# A minibinder against the loops and strands of a phage-related protein

A phenylalanine on one loop of the target, a phage-related protein from Eubacteriales, offers a binder both an aromatic ring to lean on and a backbone to hydrogen-bond with. Helix 1 of a 64-residue minibinder lies against it, while helix 3 runs across neighbouring strands and the target's N-terminal loop. Every structure here is computed, and every gain, loss or tie is an estimate rather than a measurement.

Target: MEFMEYKDPIVLYLDDKPSTDYGIKVYESNILSAPSKRLEFIEIEGRDGALTVDNGYEDFILKLSCVLVNEHDEIETTPALARRAKKFLLNGTNRKIQLSEDMDFYLLGTYNSDIDIEEAIENFGLFQAQFRCKPYRFSNKSKTVEITTKNTVIKNDEYKTKPVIDVYATGDITININNQEIILKSLEGHIQLNCDLMNATTVNSLGKTVNANQKMYSDFPILEEGNNNITWSLGSGASFTKIKIDYRMAVI

Starting binder: SREGYREQIEFIYKRAMEGSDDEEEKERMREDAEKIRKLIESDDPNFVQNYLRLLNYFLATYLR

Predicted starting complex, target first:
């Protein structure tokens, strides 16, 4: 028997779990589409035309054309398969979303509960899935820079991102990332700044991770697009080993 | 029993045919659907994998 051409389906990953384990096959997506710009138009009295204000990007709506396929013999019915698929799709918020088409990056998003998965039962497995996602795509690989010198430049070629910063020092240290001042006091060898979570932690004498936000006398920094000039200075009697900065590229 | 697969391909085939104005495309769809029907009725030991690949080709080619 001569077979027609084969094509493997797109695999959707939610928190690293593949959709194919839940009987969901994706045959079309809009993952390469850009999110919409959030623009504001302000009329200025006495002038023609409006001033355009660029307020960044709106949430990205990831749209997936899907089919449910019964991967078991005659044991599972279409309603049972749809219920299993619903559990997979609706489980949680701000999930890590990847498609097999582009595994270098991920989206952060939540299933649009207004989309009725029960449609699949009536359409013999055909349905559309939608996720409301943050507009940026994040690299699966992080970049790490270790700083032992007084002056280091980190060039961020993409959109601004919130790093994880480990500071190995004792006493007081001030770190500048361009004009962003990071003031840390009474360090006991190490502090970690998770800038996305806005949380500072350290390891105590018992080996337990504990909150250390009270040692931070400044706001959490970001790595801006372009050059980030990093310097540091020590308070009296302080010592320094290194600073480690870990960050992910954020793209559109 | 493979009745779920038969129902699925017939629904997909009908929707694809209703969405086409191209007689050459319709003939290709008819031929491709017949290959899937023959697979469903076969003793292929890799039926599920081959069905998934043929169905995905059909969906990606004819349903937009």

Each step makes one or two swaps in the best design so far and is compared with it.

## The binder's tail and helix 3

Step 1 puts alanine in place of Lys38 and histidine in place of Arg64. Against the target, this variant is predicted to perform far better than the starting design. Position 38, in helix 2, has no lasting target contact with either side chain. Arg64, at the tail, has none either, and histidine only brushes the target's Glu28. These contacts do not explain the gain, and neither swap can be credited alone. Both are carried forward.

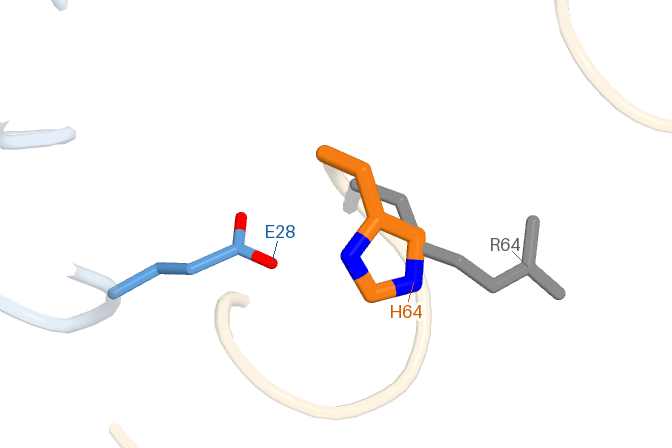
Histidine in place of Arg64 near the target's Glu28, with the old side chain in gray, the new one in orange and target residues in blue. In every panel, a dashed line is a polar contact in that particular model; the text goes by what most predictions agree on, which may be fewer bonds.

Step 2 tries valine in place of Asn56, in helix 3. The modelled interface is plausibly less stable. Asparagine hydrogen-bonds to the backbone of the target's Lys7 and Asp8 and touches Pro9, whereas valine rests against Lys7, Pro9 and Tyr27. The binder also shifts, and helix 1 loses backbone hydrogen bonds to the target's Leu68 and Asn70. In this setting, the new packing apparently fails to pay for the disturbance, and Asn56 stays.

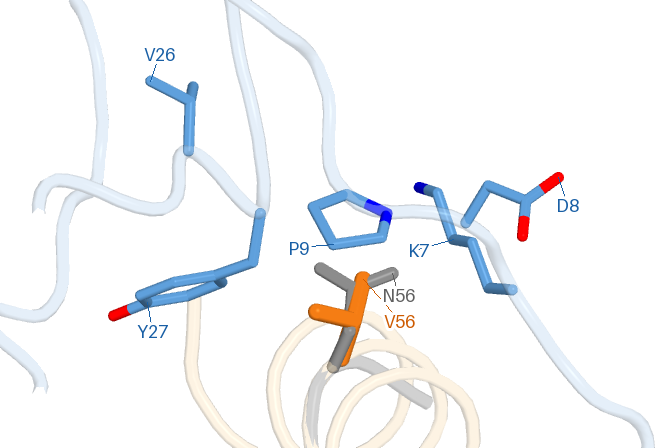
Valine in place of Asn56, with the target's Lys7, Asp8, Pro9 and Tyr27.

Step 3 assesses glycine in place of Arg53, a turn earlier in the helix. The variant falls far below the best design so far in the prediction. Arginine lies against the target's Tyr6 and forms a salt bridge with Asp8, while glycine makes only a backbone hydrogen bond with Lys7. Losing the cover over Tyr6 may be the cost, along with glycine's tendency to loosen a helix.

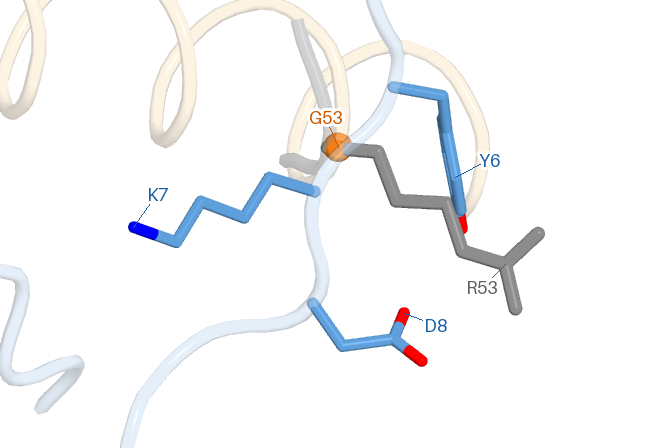
Glycine in place of Arg53, with the target's Tyr6, Lys7 and Asp8.

## Across the three helices

Step 4 brings methionine in place of Gln8 and arginine in place of Lys35. Following these swaps, the binder is expected to bind much more weakly. Gln8, in helix 1, hydrogen-bonds to the backbone of the target's Leu68 and Phe124. Methionine lacks the amide for this and settles against Val69. In helix 2, arginine keeps lysine's contact with the target's Met4 and adds a hydrogen bond to its backbone. The missing amide is the likelier culprit, though the swaps are not tested separately.

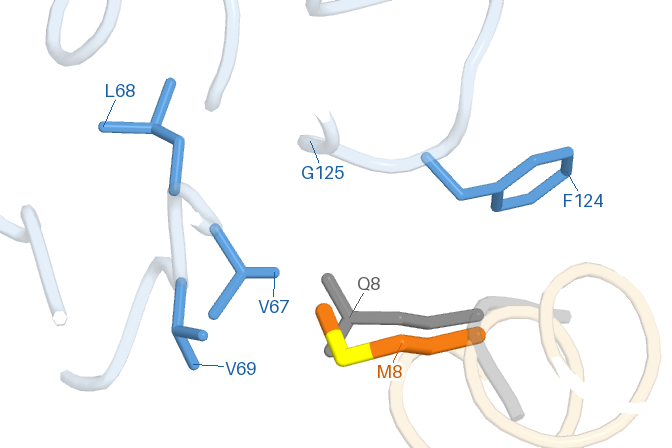
Methionine in place of Gln8, with the target's Leu68, Val69 and Phe124.

Step 5 puts isoleucine in place of Ala60, late in helix 3, and phenylalanine in place of Leu63, in the tail. Predicted recognition of the target is far poorer. Alanine grazes the target's Lys7 and Tyr27, and isoleucine only Tyr27, while either residue at 63 sits against Leu126. The added bulk finds no new partners, but the contacts leave the size of the drop unexplained.

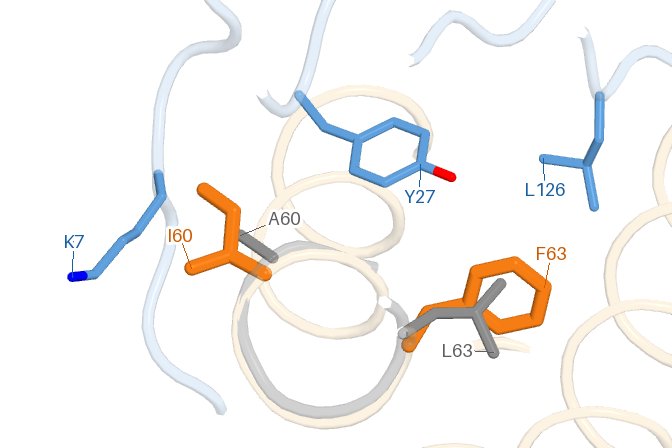
Isoleucine in place of Ala60 and phenylalanine in place of Leu63, with the target's Lys7, Tyr27 and Leu126.

Step 6 combines serine in place of Arg53 with lysine in place of Leu59. Against the target, the variant is predicted to perform far worse than the best design so far. The model cannot place it reliably, so its contacts are unknown. Serine is probably too short to cover the target's Tyr6, and lysine brings a charge where leucine meets the target's Tyr27 and Val67. Either could be responsible.

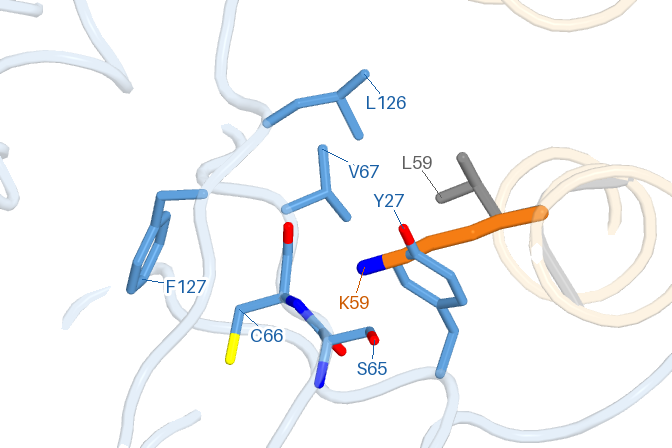
Lysine in place of Leu59, laid onto the earlier design's pose, with the target's Tyr27, Val67 and Leu126.

## The middle of helix 3

Step 7 tries isoleucine in place of Asn56. The modelled interface is plausibly about as stable as before. Like valine, isoleucine trades the backbone hydrogen bonds for packing against the target's Lys7, Pro9 and Tyr27, and the binder again shifts. Its extra carbon may help it break even, although the contacts do not show this. Asn56 is retained.

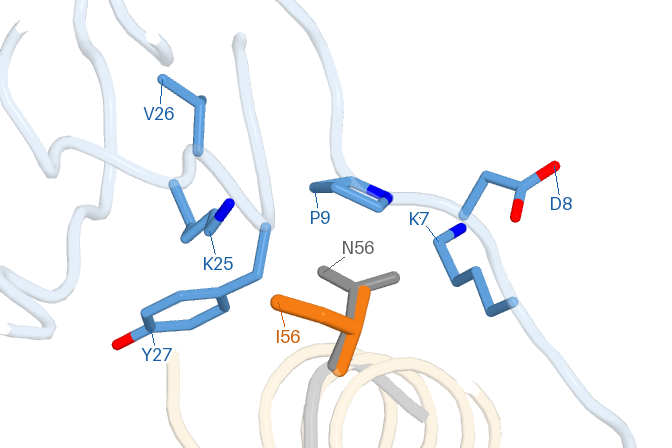
Isoleucine in place of Asn56, with the target's Lys7, Asp8, Pro9 and Tyr27.

Step 8 assesses methionine in place of Tyr57. The variant is computed to underperform the best design so far by a wide margin. Tyrosine lies against the target's Met4 and Glu5, whereas with methionine no dependable binding position emerges. A broad, rigid ring may support this loop in a way that a flexible chain cannot.

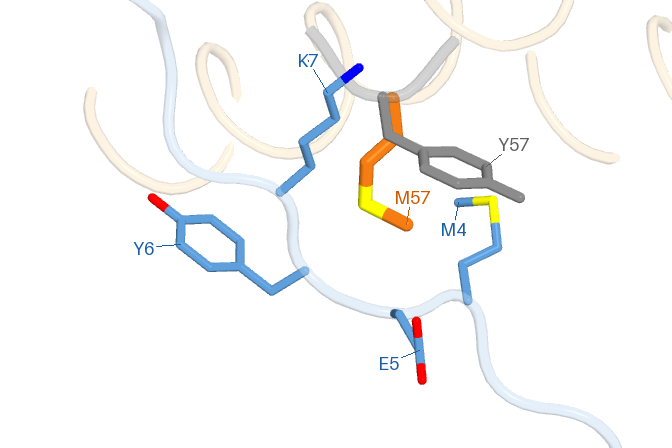
Methionine in place of Tyr57, with the target's Met4, Glu5, Tyr6 and Lys7.

Step 9 puts threonine in place of Leu52. Following this swap, the binder is expected to bind more strongly. Leucine touches the target's Lys25, Val69 and Glu71, while threonine keeps Lys25 and picks up Pro9. Elsewhere, the binder's Ile36 and Asn50 come against the target's Met4 and Tyr6, respectively. A smaller, partly polar side chain may suit this charged neighbourhood and let the helix seat more closely. Thr52 joins the best design so far.

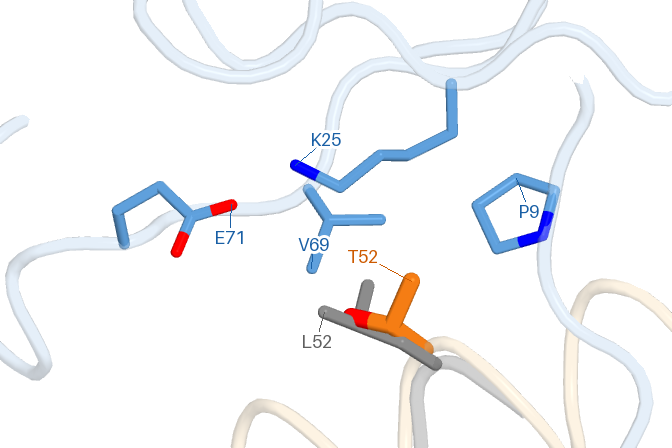
Threonine in place of Leu52, with the target's Pro9, Lys25, Val69 and Glu71.

## The binder's N-terminus and the face of helix 3

Step 10 tries threonine in place of Tyr5, in helix 1. Predicted recognition of the target is poorer. Tyrosine leans on the target's Asn70 and hydrogen-bonds to its backbone, whereas threonine makes no lasting contact. Both carry a hydroxyl, so the difference is probably reach. Tyr5 stays.

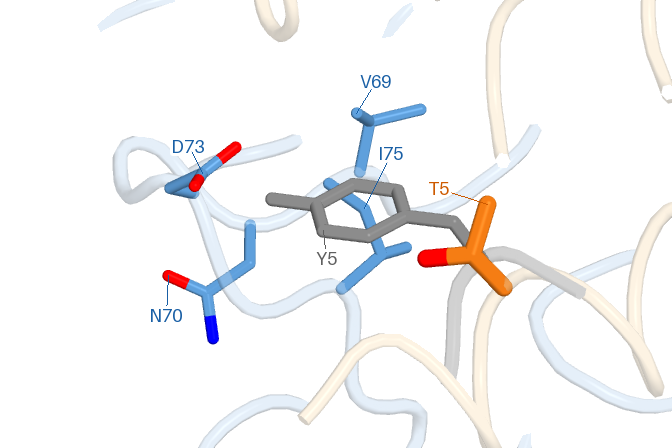
Threonine in place of Tyr5, with the target's Val69, Asn70 and Asp73.

Step 11 pairs asparagine in place of Ser1 with tyrosine in place of Thr52. Against the target, the variant is predicted to perform far worse than the best design so far. Either residue at the binder's N-terminus only skims the target's Asp73. Tyrosine at 52 keeps the target's Lys25 but exchanges Pro9 for Val69, and the binder's Gln8 loses its hydrogen bond to Leu68. Crowding by the ring would fit the preference for threonine over leucine, though the other swap may contribute.

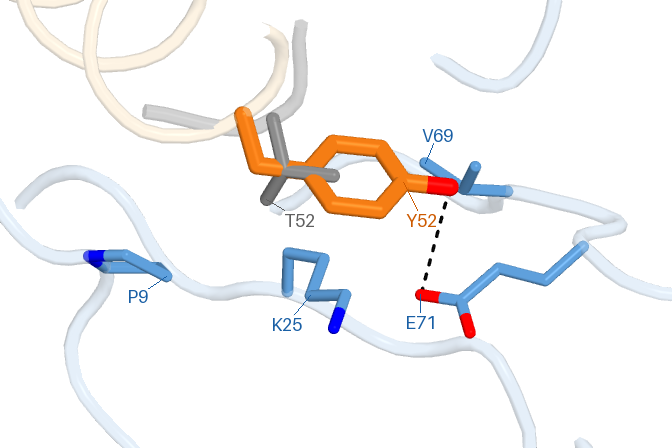
Tyrosine in place of Thr52, with the target's Pro9, Lys25, Val69 and Glu71.

Step 12 returns to valine in place of Asn56, now beside Thr52. The modelled interface is plausibly more stable. Valine again exchanges backbone hydrogen bonds for packing on the target's Lys7, Pro9 and Tyr27. This time helix 1 keeps its hydrogen bonds, and Thr52 gains one to the target's Glu71. Only position 52, a helical turn away, differs from step 2, so the smaller neighbour may be what lets valine settle. Val56 is carried forward, and it shows why a rejected swap can deserve another try once its surroundings change.

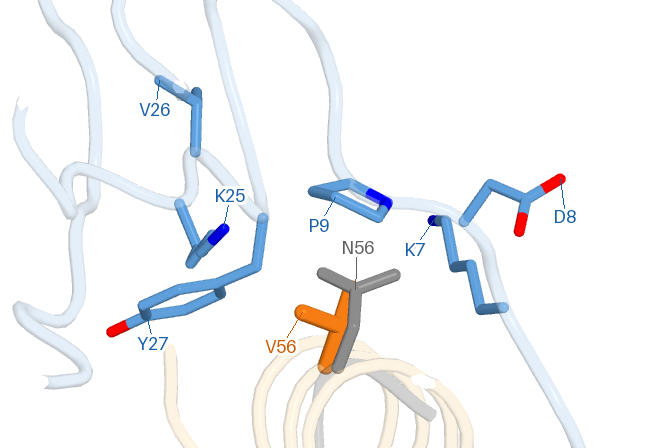
Valine in place of Asn56, with the target's Lys7, Pro9, Lys25 and Tyr27.

## Around the target's Tyr6 and Phe124

Step 13 assesses isoleucine in place of Leu54, in helix 3. The variant lands far below the best design so far in the prediction. Both isomers touch the target's Met4 and Tyr6, but helix 1 loses its hydrogen bonds to the target's Leu68 and Asn70. Branching nearer the backbone may alter how the helices sit together. Step 7 lost the same bonds without a penalty, however, so they are an incomplete explanation.

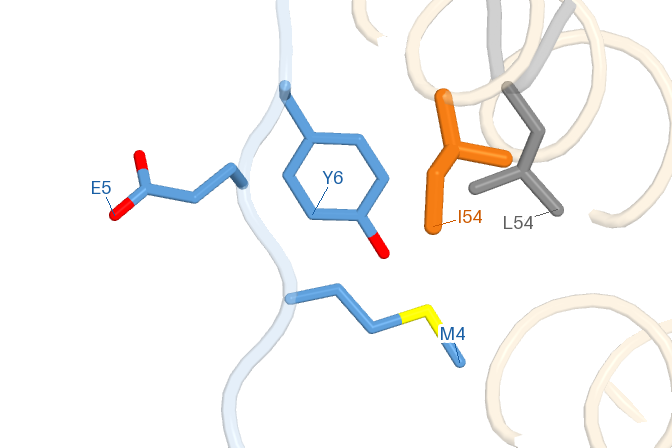
Isoleucine in place of Leu54, with the target's Met4, Glu5 and Tyr6.

Step 14 puts glutamine in place of Glu7, in helix 1. Following this swap, the binder is expected to bind about as strongly as before. Both side chains lie against the target's Phe124, which suggests that shape matters more than charge here. Glu7 stays.

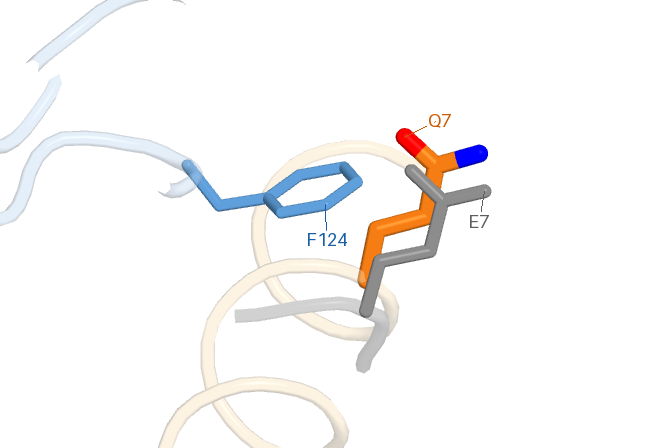
Glutamine in place of Glu7, with the target's Phe124.

Step 15 tries glutamate in place of Arg53. Predicted recognition of the target is essentially intact. Glutamate preserves the packing on the target's Tyr6 and Lys7 and the backbone hydrogen bond with Lys7, but the salt bridge with Asp8 becomes a meeting of like charges. Set beside glycine's result, this suggests that a long, helix-friendly side chain counts for more than the charge at its tip. Arg53 is retained.

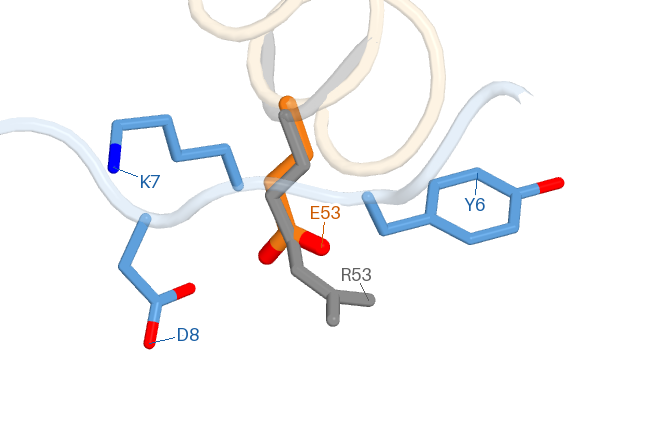
Glutamate in place of Arg53, with the target's Tyr6, Lys7 and Asp8.

Step 16 puts tyrosine in place of Asn50, early in helix 3. Against the target, the variant is predicted to perform far worse than the best design so far. Asparagine touches the target's Tyr6, while tyrosine finds no stable partner, and helix 1 loses its hydrogen bonds to the target's Leu68 and Asn70. The ring may be too large to take asparagine's place.

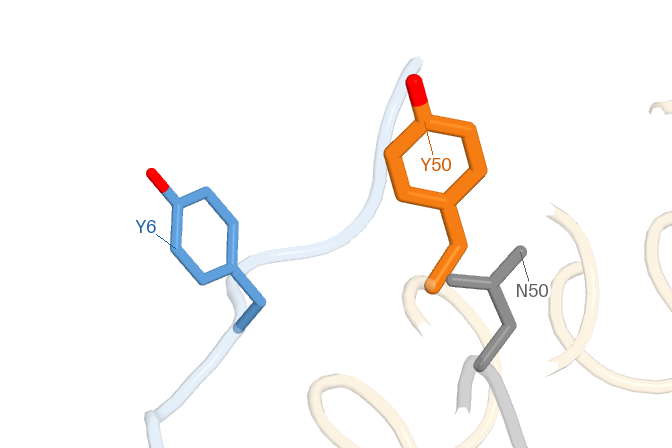
Tyrosine in place of Asn50, with the target's Tyr6.

## What this target wants from a binder

The best design overall comes from step 12 and carries Ala38, Thr52, Val56 and His64. It is predicted to be far better than the start, with a confidently modelled interface.

Final binder: SREGYREQIEFIYKRAMEGSDDEEEKERMREDAEKIRALIESDDPNFVQNYTRLLVYFLATYLH

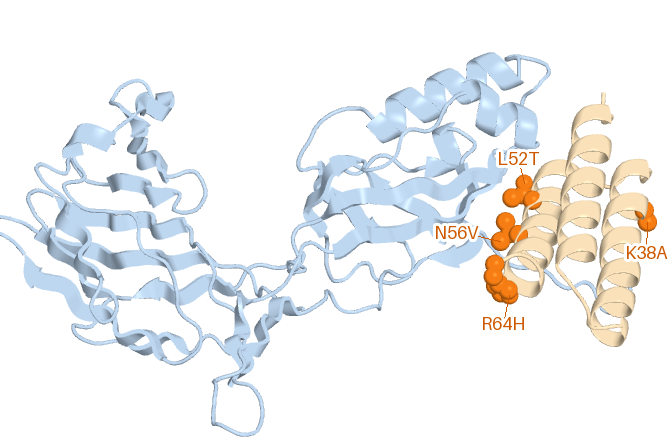
The whole final complex, with the target in pale blue, the binder in pale orange and the side chains that differ from the start as orange spheres.

On helix 1, the predictions favor polar groups that reach the target's backbone: Tyr5 for Asn70 and, less certainly, Gln8 for Leu68 and Phe124. Glutamate and glutamine serve equally at position 7. The binder's Phe11, Ile12 and Leu55 provide hydrophobic contacts but are never varied.

Along helix 3, the predictions favor a compact pair, Thr52 and Val56, around the target's Pro9, Lys25 and Tyr27, with valine helping only once threonine is present. Facing the target's N-terminal loop, they favor a modest side chain at 50, a long one of either charge at 53, leucine at 54 and tyrosine's ring at 57. Ala38 and His64 are favored as a pair, for reasons the contacts do not reveal.

The predictions argue against glycine at 53, threonine at 5, tyrosine at 50, isoleucine at 54 and methionine at 57. On the weaker evidence of paired swaps, they also discourage a charge at 59 and extra bulk at 52, 60 or 63.